# Mutating a nanobody against a DUF3486 family protein

The binder covers a mostly helical patch of a DUF3486 family protein, where acidic side chains lie alongside an arginine, a tryptophan and a leucine. It is a nanobody (VHH) of 112 residues. All structures and binding effects here are computed, and none is measured.

Target sequence: MVTLIQRRWKIAKLFIGGQMARPSNIDKLPEDVRAELHSELSRTNFTGYEWLSLWLADKGYSVSKSAIQRYAVANKNEILGLQQESRFHQAQLRLNALGVAATISPGKDLGSLKNDADALLKWALFGY

Starting nanobody: EVQLVESGGGLVQAGGSLRLSCVASGITISSRTMAWYRQPPGNERDWVATITPKKPLYADSVKGRFTVSRDNAKNTLYLQMNSLEPEDTATYYCWDREDNIWGQGTLVTVSS

Backbone model:
């Protein structure tokens, strides 16, 4: 009795999960890819699951938009907490970069200093 | 200051076409991942199309009807919308993924 129920559950899961590509699991994603997924979800206020599915497919990971949505709902507080902390940290980095920009170019207007600070921060984070 | 300004929205008959523009300032868009989203009245914002450095990508609901492109000389992102349906009625937003900047939106109304 239990074996037949487990077989039906397994067959249904395999049929759903194996239809078009390798079985997919967000827990199998590399940590850097999963962290980027969390950032994307936070930036778009938990929208764009179809885009994210295509984005992961381009990286070689088969994850349906439905799987991303279920993962996002199940992990929403964690994703928002990590992005909230990152936002506060990024704000602090921007203010530090603005201070450096103002030291380099005293007398520039605030708008110009913000652009300089963004360039400094992009260089510090990404090297370009 | 980074800004995205959408334009080109309006009232159009079903089956018609519109081209939306998104003019960027404070950034150069030429190698960025950028996107169009739309928000139908009373609904959440939803993905329409993305242009990456490699290729454009489309939601299934617009594939074959909409084309995203950019003009690097004008620093402008475009969305060509053909064969419009009443279900395409929404406010359309331009999004810069790298800096997480949204435009103010342009309203598209498709009447039957």
């Amino acid at each position: 009795m239990v074996t037949l129920i487990q077989r039906r559950w397994k067959i249904a899961k395999l049929f759903i999960g194996g239809q078009m590509a390798r079985p997919s699991n967000i827990d199998k994603l590399p940590e850097d890819v999963r962290a980027e997924l969390h950032s994307e979800l936070s930036r778009t206020n938990f929208t764009g699951y179809e885009w994210l599915s295509l984005w992961l497919a381009d990286k070689g990971y088969s994850v349906s938009k439905s799987a991303i949505q279920r993962y996002a709902v199940a992990n929403k507080n964690e994703i928002l907490g990590l992005q909230q902390e990152s936002r506060f940290h990024q704000a602090q980095l921007r203010l530090n970069a603005l201070g450096v920009a103002a030291t380099i170019s005293p007398g520039k207007d605030l708008g110009s200093l913000k652009n300089d600070a963004d360039a400094l921060l992009k260089w510090a984070l990404f090297g370009y | 200051e980074v800004q995205l300004v959408e334009s080109g929205g309006g009232l159009v008959q079903a089956g018609g076409s519109l081209r939306l523009s998104c003019v960027a300032s404070g950034i150069t868009i030429s190698s960025r991942t950028m996107a169009w989203y739309r928000q139908p009245p009373g609904n959440e914002r939803d993905w329409v199309a993305t242009i990456t450095p490699k290729k454009p990508l489309y939601a299934d609901s617009v594939k074959g009807r909409f084309t995203v492109s950019r003009d690097n000389a004008k620093n402008t992102l475009y969305l060509q919308m053909n064969s419009l349906e009443p279900e395409d009625t929404a406010t359309y937003y331009c999004w810069d993924r790298e800096d997480n900047i949204w435009g103010q939106g342009t309203l598209v109304t498709v009447s039957s």

Numbering runs sequentially along each chain, without an antibody scheme. Mutations are always in the binder. Each mutant is built on and compared with the reference, the best design so far.

## 1. Thr50→Ile/Lys55→His/Arg97→Lys

In CDR2, Thr50 rests against target Trp51 and Lys55 grazes target Asp58. In CDR3, Arg97 forms salt bridges with target Glu36 and Glu40 and a backbone hydrogen bond with target Arg43. Is this combination predicted to be deleterious to binding?

Yes, severely. The mutant cannot be placed reliably on the target, so there are no new contacts to read, and no single mutation can be blamed.

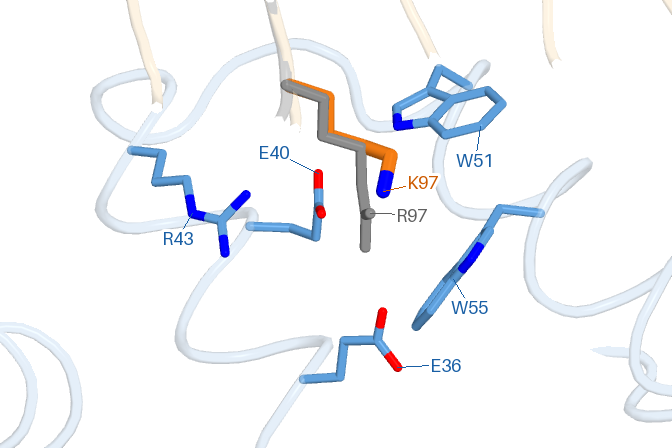
Arg97→Lys, laid onto the reference pose near target Glu36, Glu40 and Arg43, with the old side chain gray, the new one orange and target residues blue. Dashes in these pictures mark polar contacts in a single prediction; only those that persist from model to model count as bonds in the text.

## 2. Thr50→Asn

Thr50 lies against the ring of target Trp51. Which better describes this mutant in the prediction: a stronger binder than the reference, or a weaker one?

A weaker one. Asn50 still meets the ring, but binder Thr33 and Thr52 lose their packing on it. The larger, more polar amide probably sits less comfortably there.

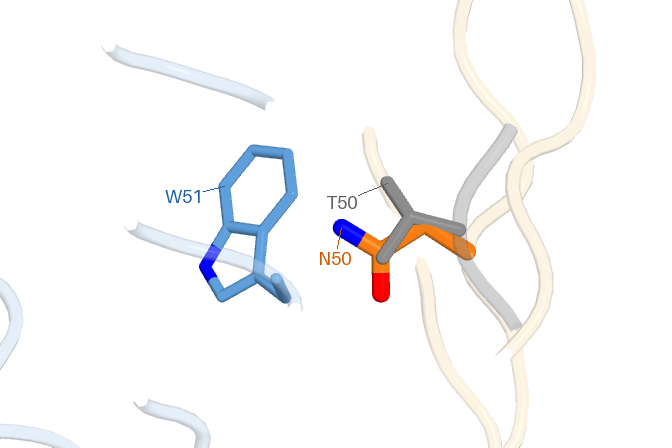
Thr50→Asn beside target Trp51.

## 3. Pro56→Thr/Asp99→Glu/Asn100→Asp

Pro56 in CDR2 and Asp99 in CDR3 make no lasting target contact, while Asn100 leans on target Arg43. True or false: these mutations are expected to cost some binding.

True, and the binding mode becomes uncertain. An aspartate might seem a natural partner for arginine, but added negative charge may be unwelcome on this largely acidic surface. The three effects cannot be separated.

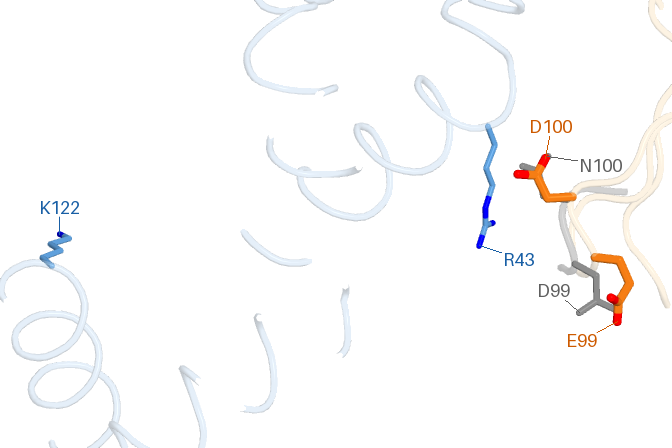
Asn100→Asp and Asp99→Glu, with target Arg43 and Lys122.

## 4. Leu57→Tyr

Leu57 in CDR2 packs against target Trp51 and Leu54. Where does the prediction sort this mutant: stronger binder, weaker binder, or no change?

Stronger binder, and it becomes the reference. Tyr57 keeps both contacts and also reaches target Asp58, packing against it and forming a hydrogen bond. Binder Trp95 gains contact with target Glu40, while binder Thr33 and Thr52 loosen from target Trp51. Tyrosine plausibly suits the site because its ring covers the hydrophobic patch and its hydroxyl can meet the acid at the edge.

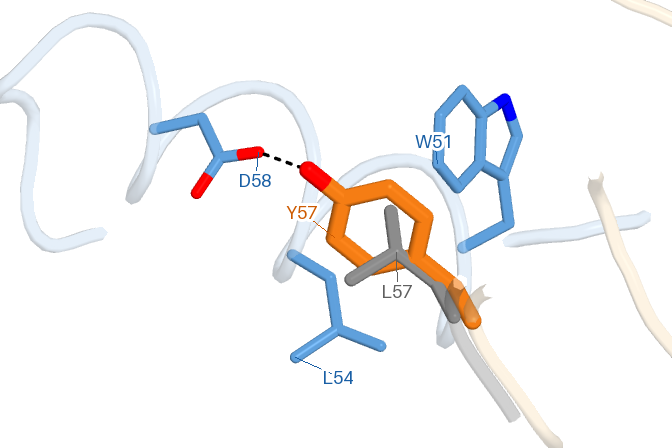
Leu57→Tyr with target Trp51, Leu54 and Asp58.

## 5. Thr52→Ser/Tyr57→Trp/Arg97→Gly

Thr52 in CDR2 only brushes target Trp51, Tyr57 hydrogen-bonds to target Asp58, and Arg97 pairs with target Glu36 and Glu40. Are these mutations tolerated without loss of predicted affinity?

No, the predicted loss is large, and no dependable pose emerges. Glycine cannot form salt bridges and tryptophan lacks the hydroxyl, so the mutant may have lost polar anchors at both ends of the interface.

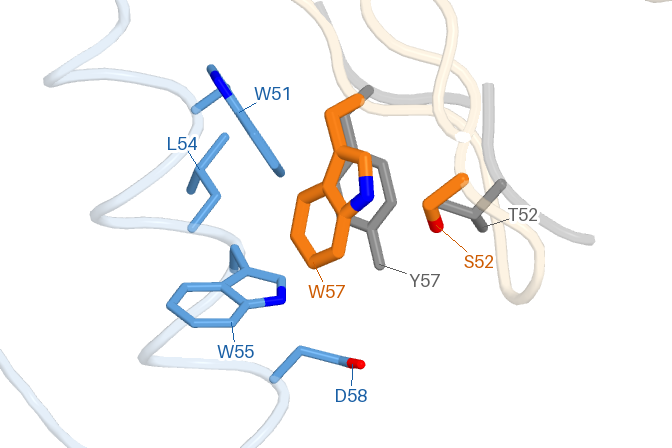
Tyr57→Trp and Thr52→Ser, with target Trp51, Leu54, Trp55 and Asp58.

## 6. Arg32→His/Pro56→Ile/Arg97→Lys

Arg32 in CDR1 and Pro56 have no steady partner on the target, whereas Arg97 bridges target Glu36 and Glu40 while lying near the like charge of target Arg43. Is this a neutral change for computed binding?

No, it is beneficial, and all three mutations are carried forward. Lys97 keeps both salt bridges and the backbone hydrogen bond, adds packing on target Glu36, and no longer brings its charge close to target Arg43. Reduced repulsion could contribute, although His32 and Ile56, which make no steady contact, may act indirectly. Lys97 was also in mutant 1, so it seems unlikely to explain that loss alone.

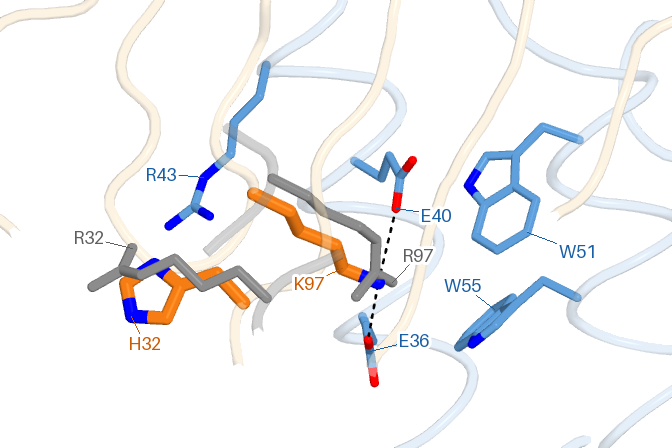
Arg97→Lys and Arg32→His, with target Glu36, Glu40, Arg43 and Trp51.

## 7. Thr52→Val/Lys55→His/Asn100→Gly

Thr52 skims target Trp51, Lys55 now forms a salt bridge with target Asp58, and Asn100 rests on target Arg43. Is the combination deleterious to modelled binding?

Yes, strongly. Val52 touches as lightly as threonine did, but His55 loses the salt bridge, Gly100 hardly reaches target Arg43, and binder Tyr57 stops packing on target Asp58. These losses probably add up.

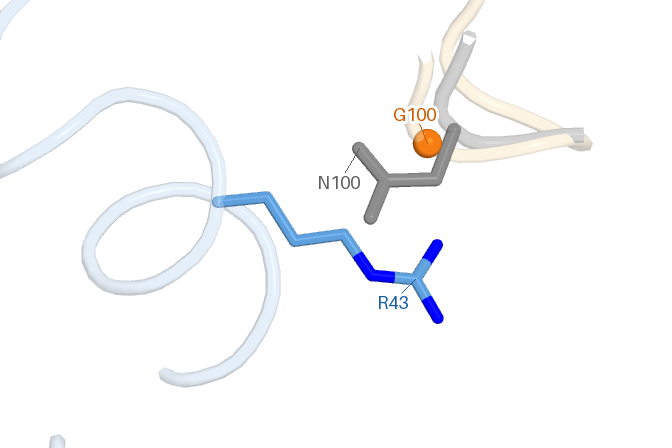
Asn100→Gly beside target Arg43.

## 8. Thr50→Lys/Tyr57→Gly/Tyr58→Phe

Thr50 and Tyr57 both contact target Trp51, with Tyr57 extending to target Leu54 and Asp58. Their CDR2 neighbor Tyr58 lightly touches target Glu50 and Leu54. Is this mutant predicted to bind more strongly than the reference, or more weakly?

Far more weakly, with no trustworthy placement. Glycine removes the ring that covered the hydrophobic patch, and lysine puts a long, charged chain beside it. Either could be responsible.

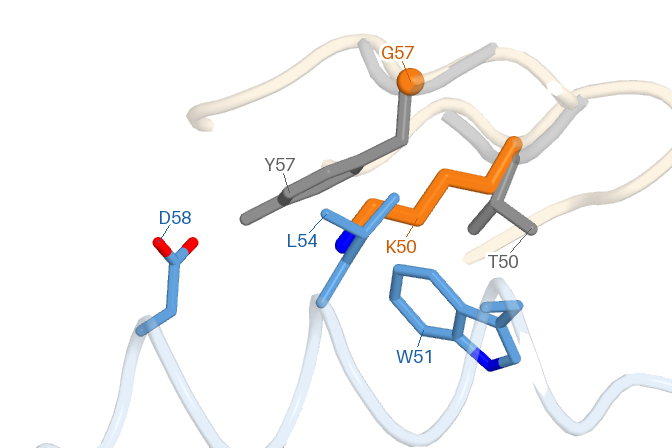
Tyr57→Gly and Thr50→Lys, laid onto the reference pose with target Trp51, Leu54 and Asp58.

## 9. Lys55→Glu/Tyr57→Arg/Tyr58→Arg

Lys55 and Tyr57 both engage target Asp58, and Tyr58 sits at the fringe of target Glu50 and Leu54. True or false: the mutations would cost predicted binding.

True, a great deal, and the pose is unresolved. Glu55 would face an acid with another acid, and Arg57 may cover target Trp51 and Leu54 less well than a ring does.

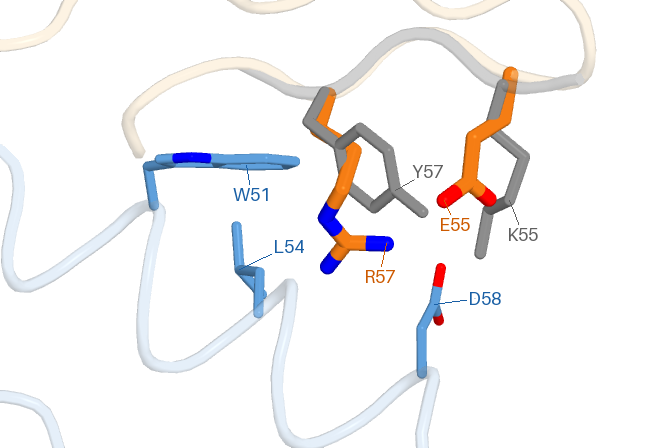
Tyr57→Arg and Lys55→Glu, laid onto the reference pose with target Trp51, Leu54 and Asp58.

## 10. Thr50→Ile

Thr50 presents a small, branched side chain to target Trp51. Does the computed result belong under stronger binder, weaker binder, or no change?

Weaker binder, by a wide margin, and its position on the target is uncertain. Since polar asparagine and nonpolar isoleucine each do worse on their own, the site probably needs threonine's compact shape or its hydroxyl. This mutation could account for much of the loss in mutant 1.

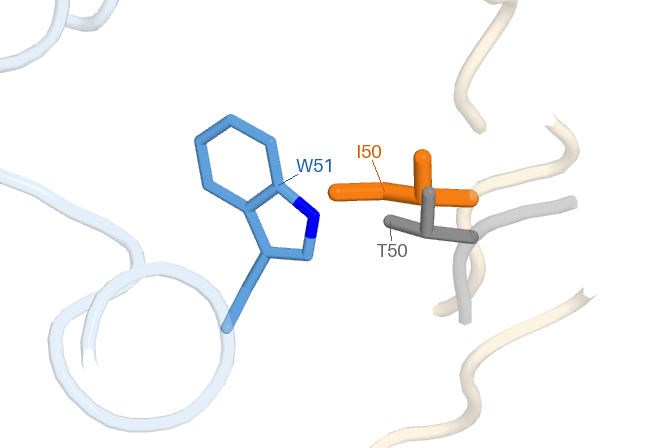
Thr50→Ile beside target Trp51.

## 11. Lys97→Glu

Lys97 packs against target Glu36 and Glu40 and forms salt bridges with both. Is the mutation tolerated with modelled affinity intact?

No, modelled affinity falls sharply. Glu97 retains the backbone hydrogen bond to target Arg43 and still packs on target Glu40, but both salt bridges vanish and like charges now meet. Charge appears to be what this position chiefly supplies.

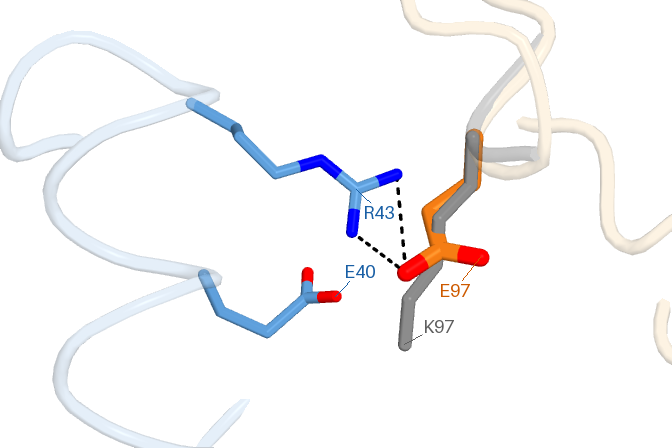
Lys97→Glu with target Glu40 and Arg43, the reference binder laid onto the new pose.

## 12. Thr50→Gln/Tyr58→Ser/Ala59→Gly

Thr50 contacts target Trp51. Further along CDR2, Tyr58 grazes target Glu50 and Leu54, and Ala59 grazes target Glu50. Is this change neutral as far as predicted binding goes?

No, it is highly detrimental. Gln50 still packs on target Trp51, Ser58 brushes only target Leu54, and Gly59 remains marginal. Such small contact changes do not explain the drop, though it fits the pattern of larger residues faring poorly at binder position 50.

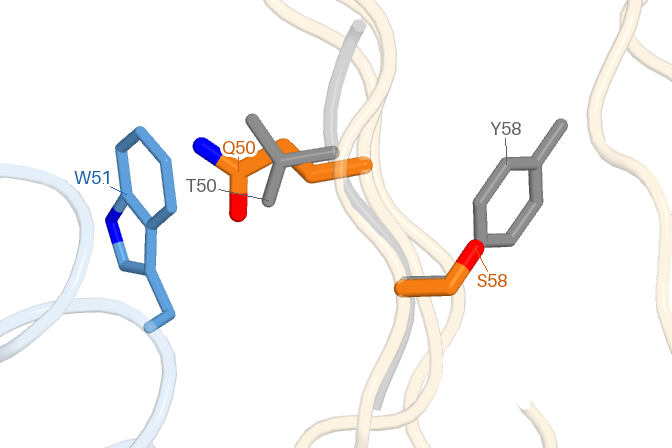
Thr50→Gln and Tyr58→Ser, with target Trp51.

## 13. Gly26→Ser/Thr33→Pro/Pro53→Arg

Gly26 and Thr33 lie in CDR1 and Pro53 in CDR2, and none holds a steady contact with the target in the reference. Are these mutations expected to be deleterious to binding?

No, they are advantageous, and this mutant becomes the reference. The new residues make no steady contact either. Binder framework residue Tyr37 gains packing on target Gly48, while Lys97 loses its salt bridge to target Glu36 and its packing on target Glu40, keeping the salt bridge to the latter. The contacts do not account for the gain, and altered loop shape is only a possibility.

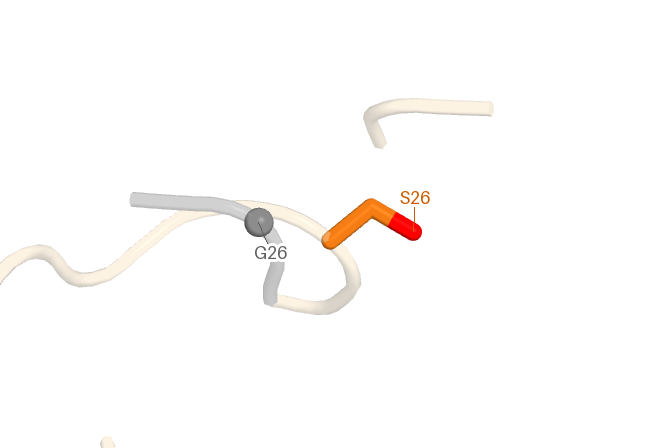
Gly26→Ser, with no target residue close enough to draw.

## 14. Thr50→Trp/Tyr57→Trp/Asn100→Asp

Thr50 and Tyr57 lie against target Trp51, Tyr57 also hydrogen-bonds to target Asp58, and Asn100 contacts target Arg43. Which describes the computed result: a stronger binder or a weaker one?

A much weaker one, with no credible docking. Two bulky indole rings probably crowd target Trp51, though Asp100 may share the blame.

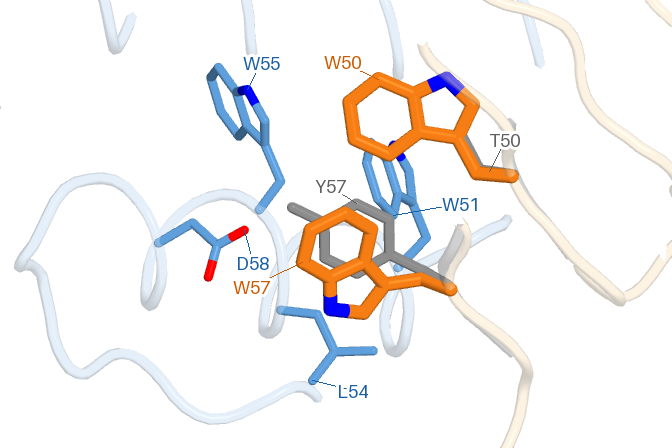
Tyr57→Trp and Thr50→Trp, laid onto the reference pose with target Trp51, Leu54, Trp55 and Asp58.

## 15. Lys55→Arg/Tyr58→Val/Ala59→Arg

All three residues make only glancing contact in this reference: Lys55 with target Asp58, Tyr58 with target Glu50 and Leu54, and Ala59 with target Glu50. True or false: predicted binding would suffer.

False; it stays about the same, and the reference is kept. Arg55 forms a salt bridge with target Asp58 and Arg59 with target Glu50, while Val58 loses contact. Binder Asp46 gains a hydrogen bond to the backbone of target Gly48, binder Asp60 escapes the like charge of target Glu50, and binder Tyr37 stops packing on target Gly48. Gains and losses may cancel, or the salt bridges may add little because water competes for the charges.

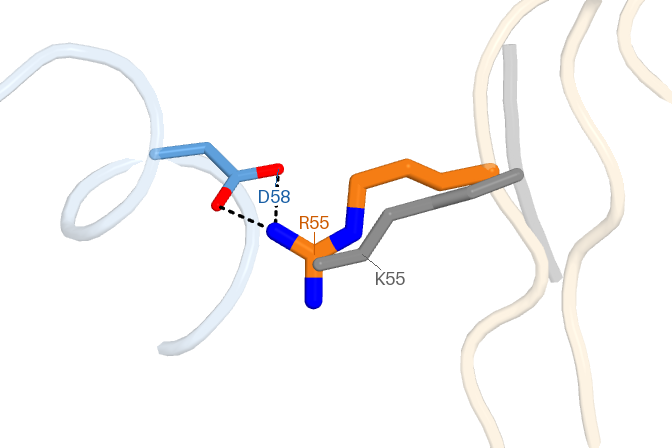
Lys55→Arg beside target Asp58.

## 16. Pro33→Ile/Lys97→Tyr/Asn100→Asp

Pro33 has no steady target contact, Lys97 pairs with target Glu40, and both Lys97 and Asn100 touch target Arg43. In which predicted bin does this mutant fall: stronger binder, weaker binder, or no change?

Weaker binder, markedly so, and the complex cannot be modelled with confidence. Losing the positive charge at binder position 97 is a likely contributor, given mutant 11, but the other mutations are not ruled out.

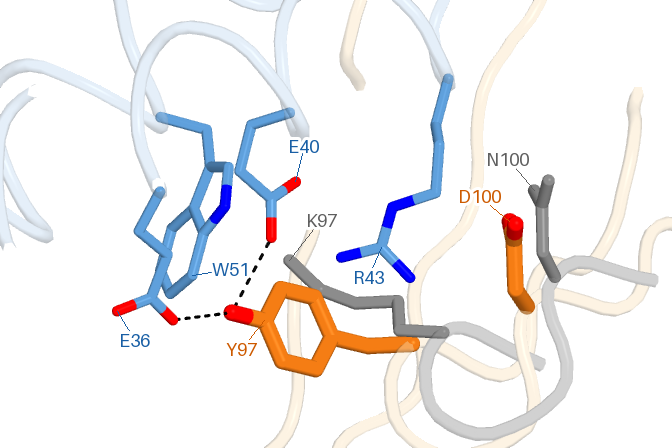
Lys97→Tyr and Asn100→Asp, with target Glu36, Glu40, Arg43 and Trp51.

## What the target wants from a binder

The best design is mutant 13, which carries Gly26→Ser/Arg32→His/Thr33→Pro/Pro53→Arg/Pro56→Ile/Leu57→Tyr/Arg97→Lys. It is predicted to bind far better than the starting nanobody, with a confidently modelled interface.

Final sequence: EVQLVESGGGLVQAGGSLRLSCVASSITISSHPMAWYRQPPGNERDWVATITRKKIYYADSVKGRFTVSRDNAKNTLYLQMNSLEPEDTATYYCWDKEDNIWGQGTLVTVSS

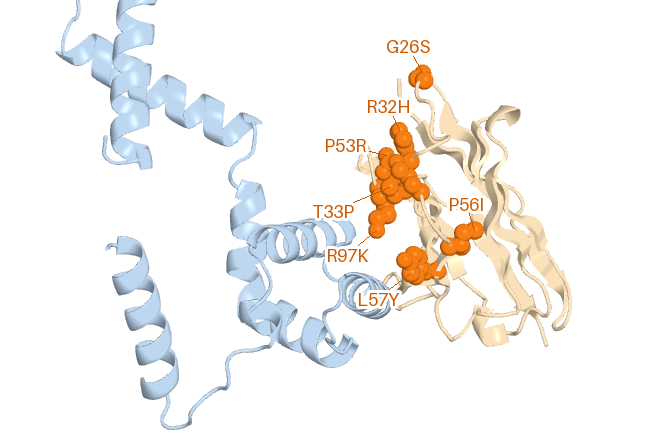
The final complex, with the target pale blue, the binder pale orange and side chains that differ from the start as orange spheres.

The predictions favor three side chains most clearly. Binder position 50 needs compact threonine against target Trp51. Position 57 does best with tyrosine, which covers the same tryptophan and hydrogen-bonds to target Asp58. Position 97 needs a positive charge facing target Glu40, supplied by lysine in the best design.

Binder residues that were never mutated carry much of the remaining interface. Trp47 covers target Glu50, Trp51 and Leu54, and Trp95 covers target Glu40, Arg43 and Thr44. Tyr37 and Trp102 also meet target Thr44, and Asp60 makes a backbone hydrogen bond with target Glu50.

The predictions argue against enlarging binder residue 50 or removing the charge at 97. They also lean toward keeping Tyr57, Asn100 and a basic residue at 55, although the losses at those positions come only from combined mutations. Extra salt bridges at the rim bring no net predicted gain in mutant 15, whereas loop changes away from the contacts can help for reasons that remain unclear.